# Changing a nanobody against a DUF1488 domain-containing protein

Our target was a DUF1488 domain-containing protein from Nitrosomonadales.

Target sequence: MNHHRVKRNEFRLGDGAAVSIEYWTDPKTVCVAAFGTDGHQISLAVYQASVDSADAFNPQIQEALIDSLANALEYDLINHPEIHVRKR

Starting nanobody, numbered sequentially along its chain: EVQLVESGGGLVQPGGSLRLSCAASGVTSPTNLMGWFRQAPGKGREFVATHFRIGYGVRTNYADSVKGRFTISRDNAGNSVYLQMNSLRAEDTAVYYCLFLQRPSRLYSEYEAYWGQGTQVTVSS

Predicted starting complex, target first:
Amino acid sequence: MNHHRVKRNEFRLGDGAAVSIEYWTDPKTVCVAAFGTDGHQISLAVYQASVDSADAFNPQIQEALIDSLANALEYDLINHPEIHVRKR
Amino acid sequence: EVQLVESGGGLVQPGGSLRLSCAASGVTSPTNLMGWFRQAPGKGREFVATHFRIGYGVRTNYADSVKGRFTISRDNAGNSVYLQMNSLRAEDTAVYYCLFLQRPSRLYSEYEAYWGQGTQVTVSS
């Protein structure tokens, strides 16, 4: 896996914790998760969407999926942290 | 399972307008993205516009080639997305596909992507 994470968005949780939403791609998958300033994953899950092989090299499809997953993850972390944030 | 039906395509003169519609059935999540991509013969699918509903907020994005000419919108009562296309050019000729991206439930992390069958837009004098 090329695991160079790219920062997409930053915000703070209700408890003040700083969070970075970051994405990466596997061959047929777009992945998004949230990380703290220490680099550890804050979100319980990695949000993923798979694409057909023909679409895997289309940066415009990848961008639409990244944007959708990042916005959904941010919403979930802010509005339902008890389900989506790792206990600390 | 989500099904998508596009409509509203047709033949129009340069400078004209068309409005595309895409109706989604079987929607199970209020957090979802709908959008439009297009494909001209011999080319890959090209991003056109997205409408992302998240909570009570909305975020839209457009390809540079359509900014100022195309407007994406969505009805509040249903799961339909619209693309208002103004000032059409010959280069807008393509099959337009609706994309729908939805999470099956808020406990799952995997999103499901669905594509419509496409609707043809032809801009010609």

Every structure and every change in binding described here was computed, not measured.

## 1. Thr31→Asn

We began in the binder's CDR1, where Thr31 had no steady contact with the target. With Thr31→Asn, the binder was predicted to bind about as well as before. The model could not place this candidate with confidence, so there were no contacts to interpret. The starting design remained the running best.

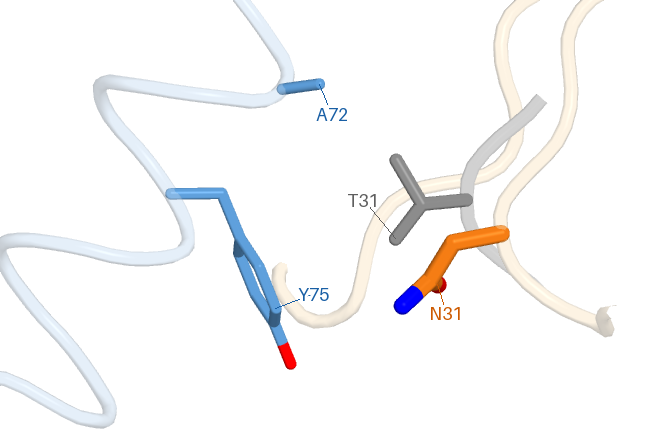
Thr31→Asn near target Ala72 and Tyr75, with the old side chain in gray, the new one in orange and target residues in blue. These views use one predicted model apiece and draw its polar contacts as dashes; only those that persist from model to model count as bonds in the text.

## 2. Leu33→Pro

Nearby, binder Leu33 rested against Ser68 on a target helix. Leu33→Pro, compared with the running best, produced equivalent predicted binding. Proline kept that contact, while binder Arg59 traded its salt bridge from target Asp67 to Glu74. Gains and losses elsewhere may have balanced, and leucine stayed.

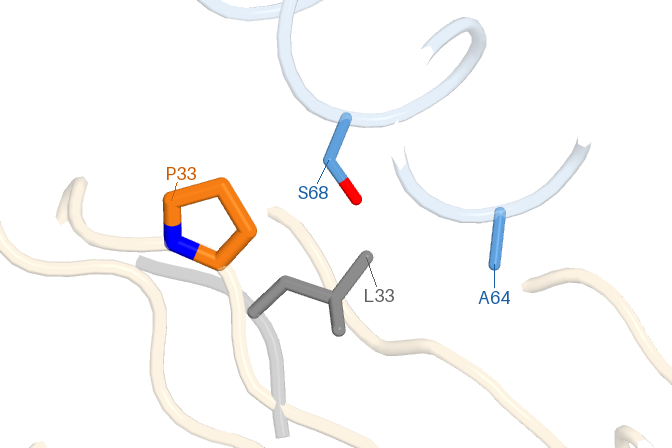
Leu33→Pro beside target Ala64 and Ser68.

## 3. Arg106→Tyr

Over in CDR3, binder Arg106 had no stable partner on the target. In terms of predicted binding, Arg106→Tyr was neither a gain nor a loss. Tyrosine found no partner either, which probably explains the indifference. We kept arginine.

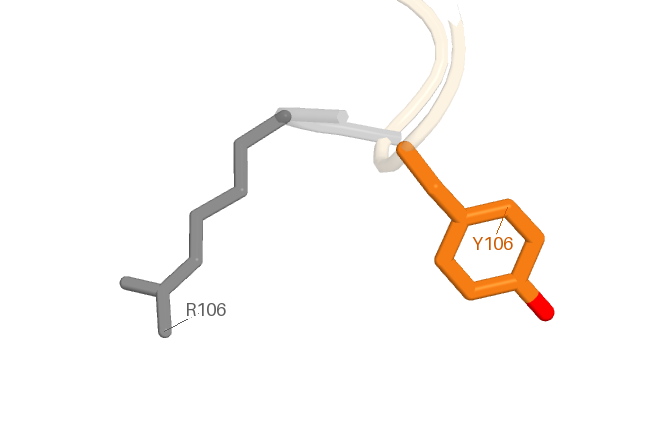
Arg106→Tyr, with the old binder laid onto the new pose and no target residue close enough to draw.

## 4. Tyr111→Phe

Binder Tyr111, also in CDR3, lay against target Tyr47, Leu69 and Ala72, between strand and helix, and its backbone hydrogen-bonded to that of target Gln48. Benchmarked against the running best, the Tyr111→Phe variant ranked far higher for predicted binding, and took its place.

The contacts were unchanged, so they alone could not explain this. Phenylalanine is tyrosine without the hydroxyl, and in this setting that polar group may have been costly to bury among nonpolar neighbors.

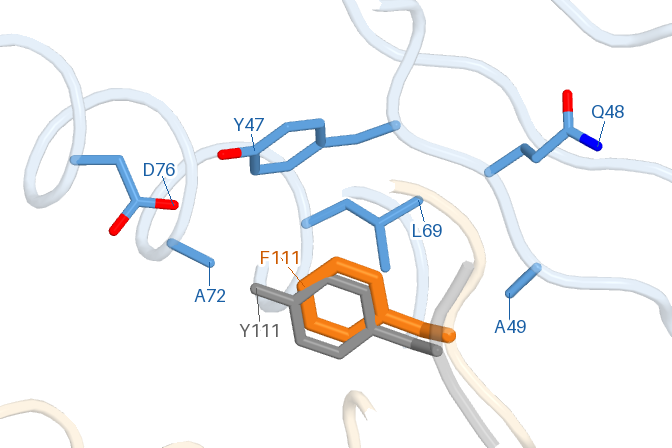
Tyr111→Phe among target Tyr47, Gln48, Leu69, Ala72 and Asp76.

## 5. Gly55→Pro + Ser109→Gly

In CDR2, binder Gly55 only grazed target Tyr75. In CDR3, Ser109 touched target Tyr47 and hydrogen-bonded to the backbones of Val46 and Gln48. With Gly55→Pro + Ser109→Gly, the binder ended up binding better in the prediction, and both changes were carried forward.

Pro55 settled against target Tyr75 and Ile78, while Gly109 held no steady contact. Proline's nonpolar ring plausibly suited that helical surface, but other contacts shifted too, and we could not credit either change alone.

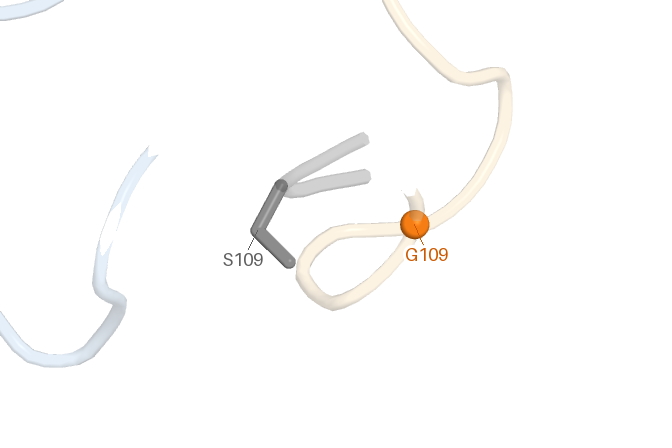
Ser109→Gly, with the old binder laid onto the new pose and no target residue near enough to show.

## 6. Phe111→Leu

Now back to binder Phe111, nestled against target Tyr47, Leu69 and Ala72. Phe111→Leu, compared with the running best, produced much looser predicted binding and was dropped. No reliable pose emerged, so we could only suspect that a smaller, branched side chain filled the site less well than a flat ring.

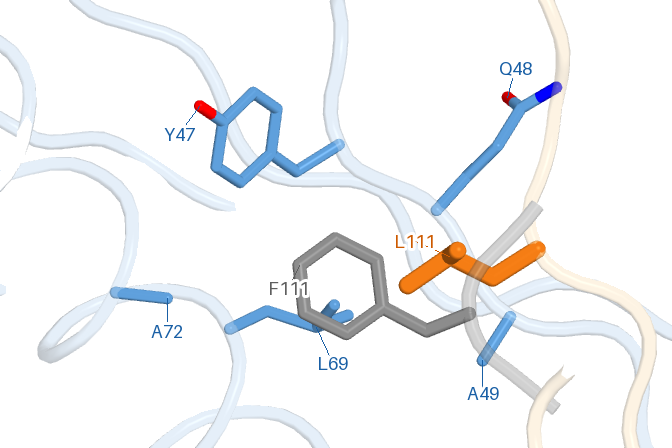
Phe111→Leu among target Tyr47, Gln48, Leu69 and Ala72.

## 7. Phe111→Tyr

This candidate restored the hydroxyl to the same binder ring, beside target Tyr47, Leu69 and Ala72. In terms of predicted binding, Phe111→Tyr was a large step backward. Tyrosine made the same contacts, although binder Thr31 lost touch with target Tyr75. The hydroxyl again seemed costly in these surroundings, and phenylalanine stayed.

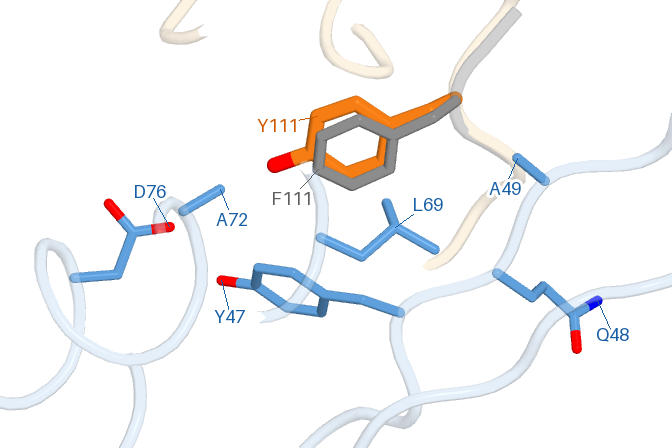
Phe111→Tyr among target Tyr47, Gln48, Leu69, Ala72 and Asp76.

## 8. Pro30→Arg + Phe52→Thr

Binder Pro30, in CDR1, had no steady contact, while Phe52, in CDR2, leaned on target Asp67 and Asn71. The Pro30→Arg + Phe52→Thr variant ranked higher for predicted binding and became the running best.

Arg30 remained unengaged, Thr52 met target Ser68, and framework Arg45 of the binder gained contact with target Ile61. A small polar residue may have suited this polar stretch of helix, though the two changes were never separated.

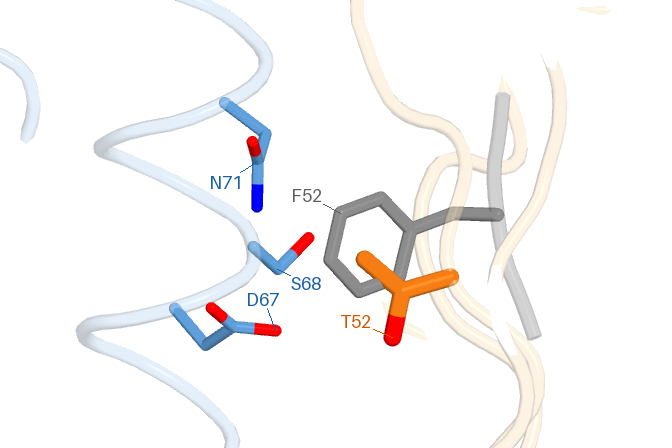
Phe52→Thr beside target Asp67, Ser68 and Asn71.

## 9. Thr52→Arg + Arg59→Pro

At this point binder Thr52 touched target Ser68, and Arg59, also in CDR2, formed a salt bridge with target Asp67. With Thr52→Arg + Arg59→Pro, the binder was predicted to bind worse, so neither change was kept.

Arg52 took over the bridge to Asp67, and Pro59 made no steady contact. Notice that preserving the charge pair was not enough. The bulkier arginine may have fitted poorly, or proline may have strained the backbone.

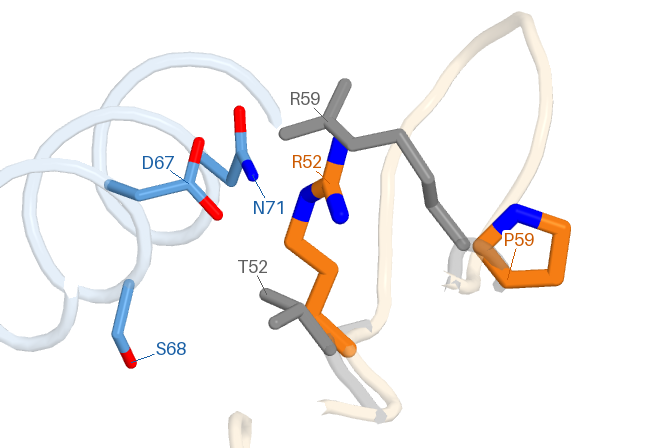
Thr52→Arg + Arg59→Pro beside target Asp67, Ser68 and Asn71.

## 10. Ile54→Ala + Leu107→Phe

Binder Ile54, in CDR2, sat against target Asn71, and Leu107, in CDR3, against Leu44 in a target loop. Ile54→Ala + Leu107→Phe produced looser predicted binding than the running best and was set aside.

Ala54 only brushed target Asn71 and Tyr75, Phe107 lay against target Ile83 instead of Leu44, and binder Pro55 lost target Tyr75. New hydrogen bonds from CDR3 apparently did not compensate, though either change could have been responsible.

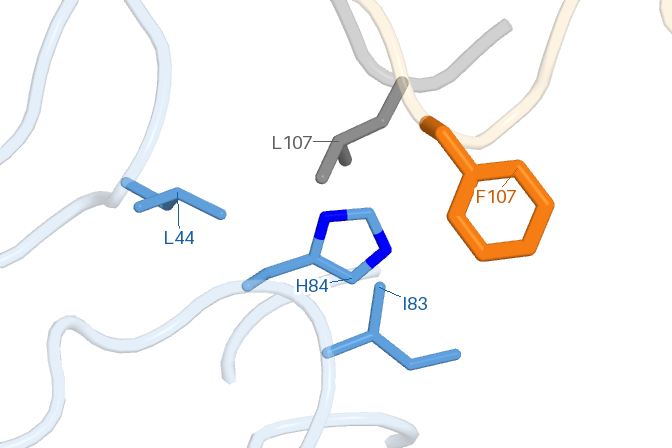
Leu107→Phe near target Leu44, Ile83 and His84.

## 11. Ala113→Leu

Further along CDR3, binder Ala113 scarcely reached target Ser50. In terms of predicted binding, Ala113→Leu was an improvement over the running best, and we carried it forward. Leucine reached target Leu65, with no other contact gained or lost. The longer side chain most likely buried more of that helix's hydrophobic surface.

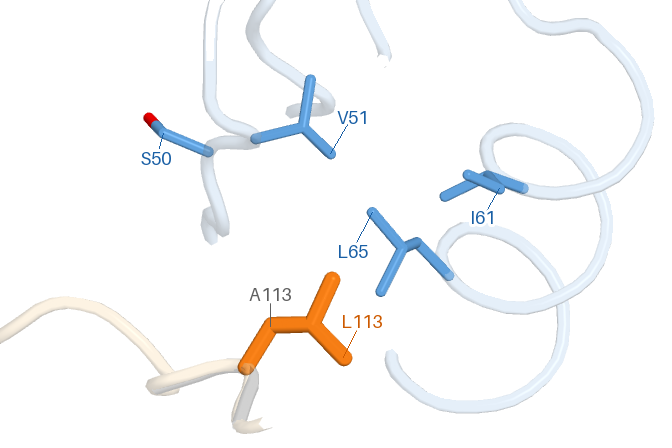
Ala113→Leu near target Ser50, Val51, Ile61 and Leu65.

## 12. Leu33→Gly + Phe111→Leu

Binder Leu33 lay across target Ala64 and Ser68, and Phe111 still sat against target Tyr47, Leu69 and Ala72. Benchmarked against the running best, the Leu33→Gly + Phe111→Leu variant ranked far lower for predicted binding and was discarded.

Gly33 made no steady contact. Leu111 kept the backbone bond to target Gln48 and touched Ser68 and Leu69, but no longer Tyr47 or Ala72. Leucine had already fared badly here by itself, so losing the ring may have been sufficient, leaving glycine's share unknown.

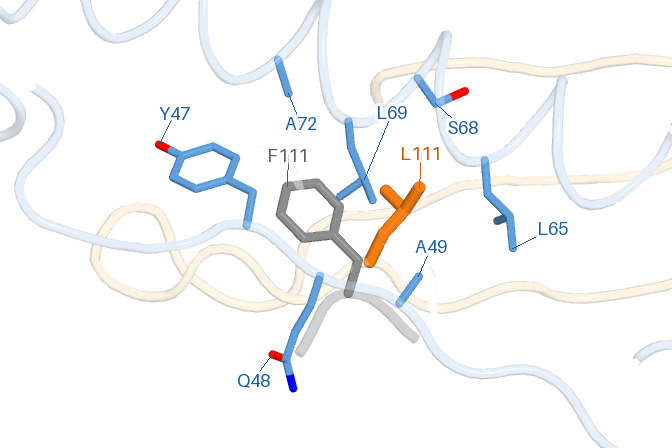
Phe111→Leu among target Tyr47, Gln48, Ser68, Leu69 and Ala72.

## 13. Ile54→Val

Here binder Ile54, resting on target Asn71, was shortened by one carbon. With Ile54→Val, the binder was expected to bind about as well as before. Valine still reached Asn71, suggesting that the extra carbon contributed little. The running best kept isoleucine.

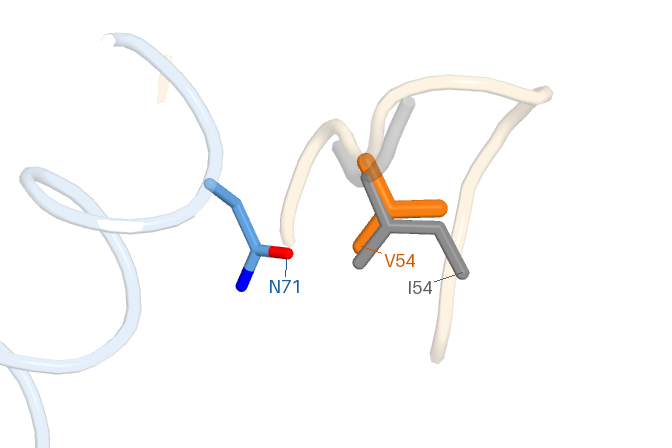
Ile54→Val beside target Asn71.

## 14. Asn32→Val + Arg106→Ser

Binder Asn32, in CDR1, skimmed target Ser68 and Ala72, while Arg106 still had no steady partner. Asn32→Val + Arg106→Ser produced tighter predicted binding, giving us a new running best.

Val32 only grazed target Ser68, Ser106 stayed unengaged, and binder Glu110 lost a hydrogen bond to target Gln48. The contacts did not explain the gain, or which change supplied it.

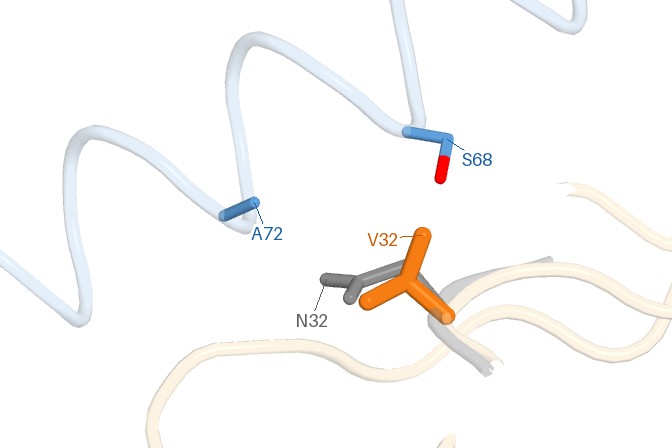
Asn32→Val near target Ser68 and Ala72.

## 15. Ser106→Glu

This candidate put a negative charge in place of binder Ser106, which had no lasting target contact. For predicted binding, Ser106→Glu was neither a gain nor a loss, and serine stayed. Like every residue tried here, glutamate found no steady partner, so the position probably lay outside the interface.

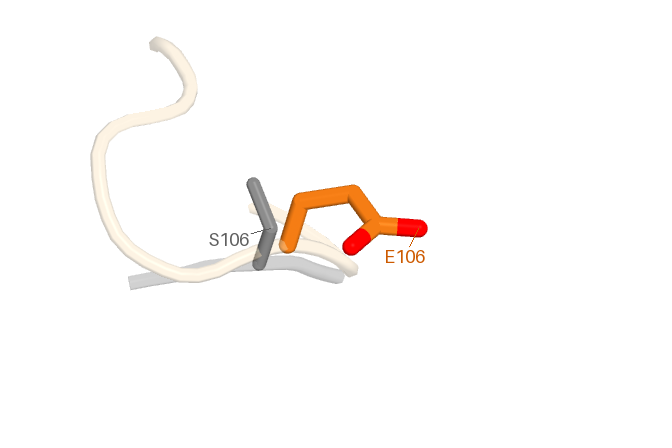
Ser106→Glu, with no target residue close enough to draw.

## 16. Glu110→Lys + Phe111→Tyr

Binder Glu110, in CDR3, touched target Gln48 and hydrogen-bonded to Ser50, while Phe111 lay against target Tyr47, Leu69 and Ala72. The Glu110→Lys + Phe111→Tyr variant ranked about equally with the running best for predicted binding and was not adopted.

Lys110 still touched Gln48 but lacked the bond to Ser50, and Tyr111 kept the ring's contacts. Why did tyrosine bring no evident penalty this time? The contacts gave no answer. Lysine or the changes accumulated earlier may have offset it, so the hydroxyl's cost seemed to depend on context.

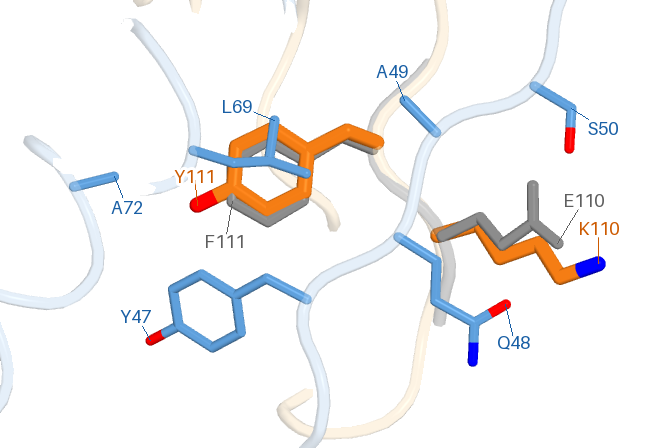
Glu110→Lys + Phe111→Tyr near target Tyr47, Gln48, Ser50, Leu69 and Ala72.

## What the predictions favored

The best design overall was candidate 14, which carried Pro30→Arg + Asn32→Val + Phe52→Thr + Gly55→Pro + Arg106→Ser + Ser109→Gly + Tyr111→Phe + Ala113→Leu. It was predicted to bind far better than the starting nanobody, with a confidently modelled interface.

Its sequence: EVQLVESGGGLVQPGGSLRLSCAASGVTSRTVLMGWFRQAPGKGREFVATHTRIPYGVRTNYADSVKGRFTISRDNAGNSVYLQMNSLRAEDTAVYYCLFLQRPSSLYGEFELYWGQGTQVTVSS

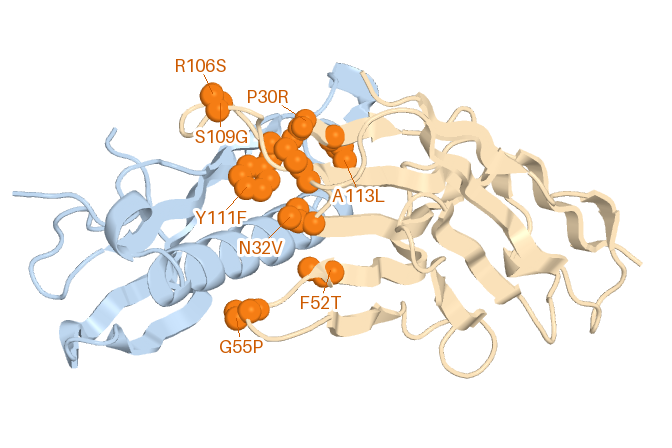
The final complex, with the target in pale blue, the binder in pale orange and the side chains that differ from the start as orange spheres.

So what did this target want? Most clearly, the predictions favored an aromatic ring at binder position 111, against target Tyr47, Leu69 and Ala72, with its backbone paired to Gln48. Phenylalanine was the safest choice. They also favored leucine over alanine at binder position 113, joining Leu101 on target Leu65.

Along the target's helical face, the favored combinations had a small Thr52 on target Ser68 and a compact Pro55 on target Asn71, Glu74 and Tyr75, although each arrived with another change. Binder position 54 accepted isoleucine or valine, position 33 leucine or proline, and position 106 tolerated varied chemistry.

Other modelled contacts were never tested directly. The binder's framework residues Phe37, Phe47 and Trp115 covered target Gln60 and Ile61, and its Arg45 and Arg103 formed salt bridges with target Asp55 and Asp76, respectively.

The predictions argued against leucine at binder position 111, against tyrosine there in most settings tried, and against the pairs Thr52→Arg + Arg59→Pro and Ile54→Ala + Leu107→Phe. Broadly, they favored filling the target's nonpolar patches with side chains of matching shape.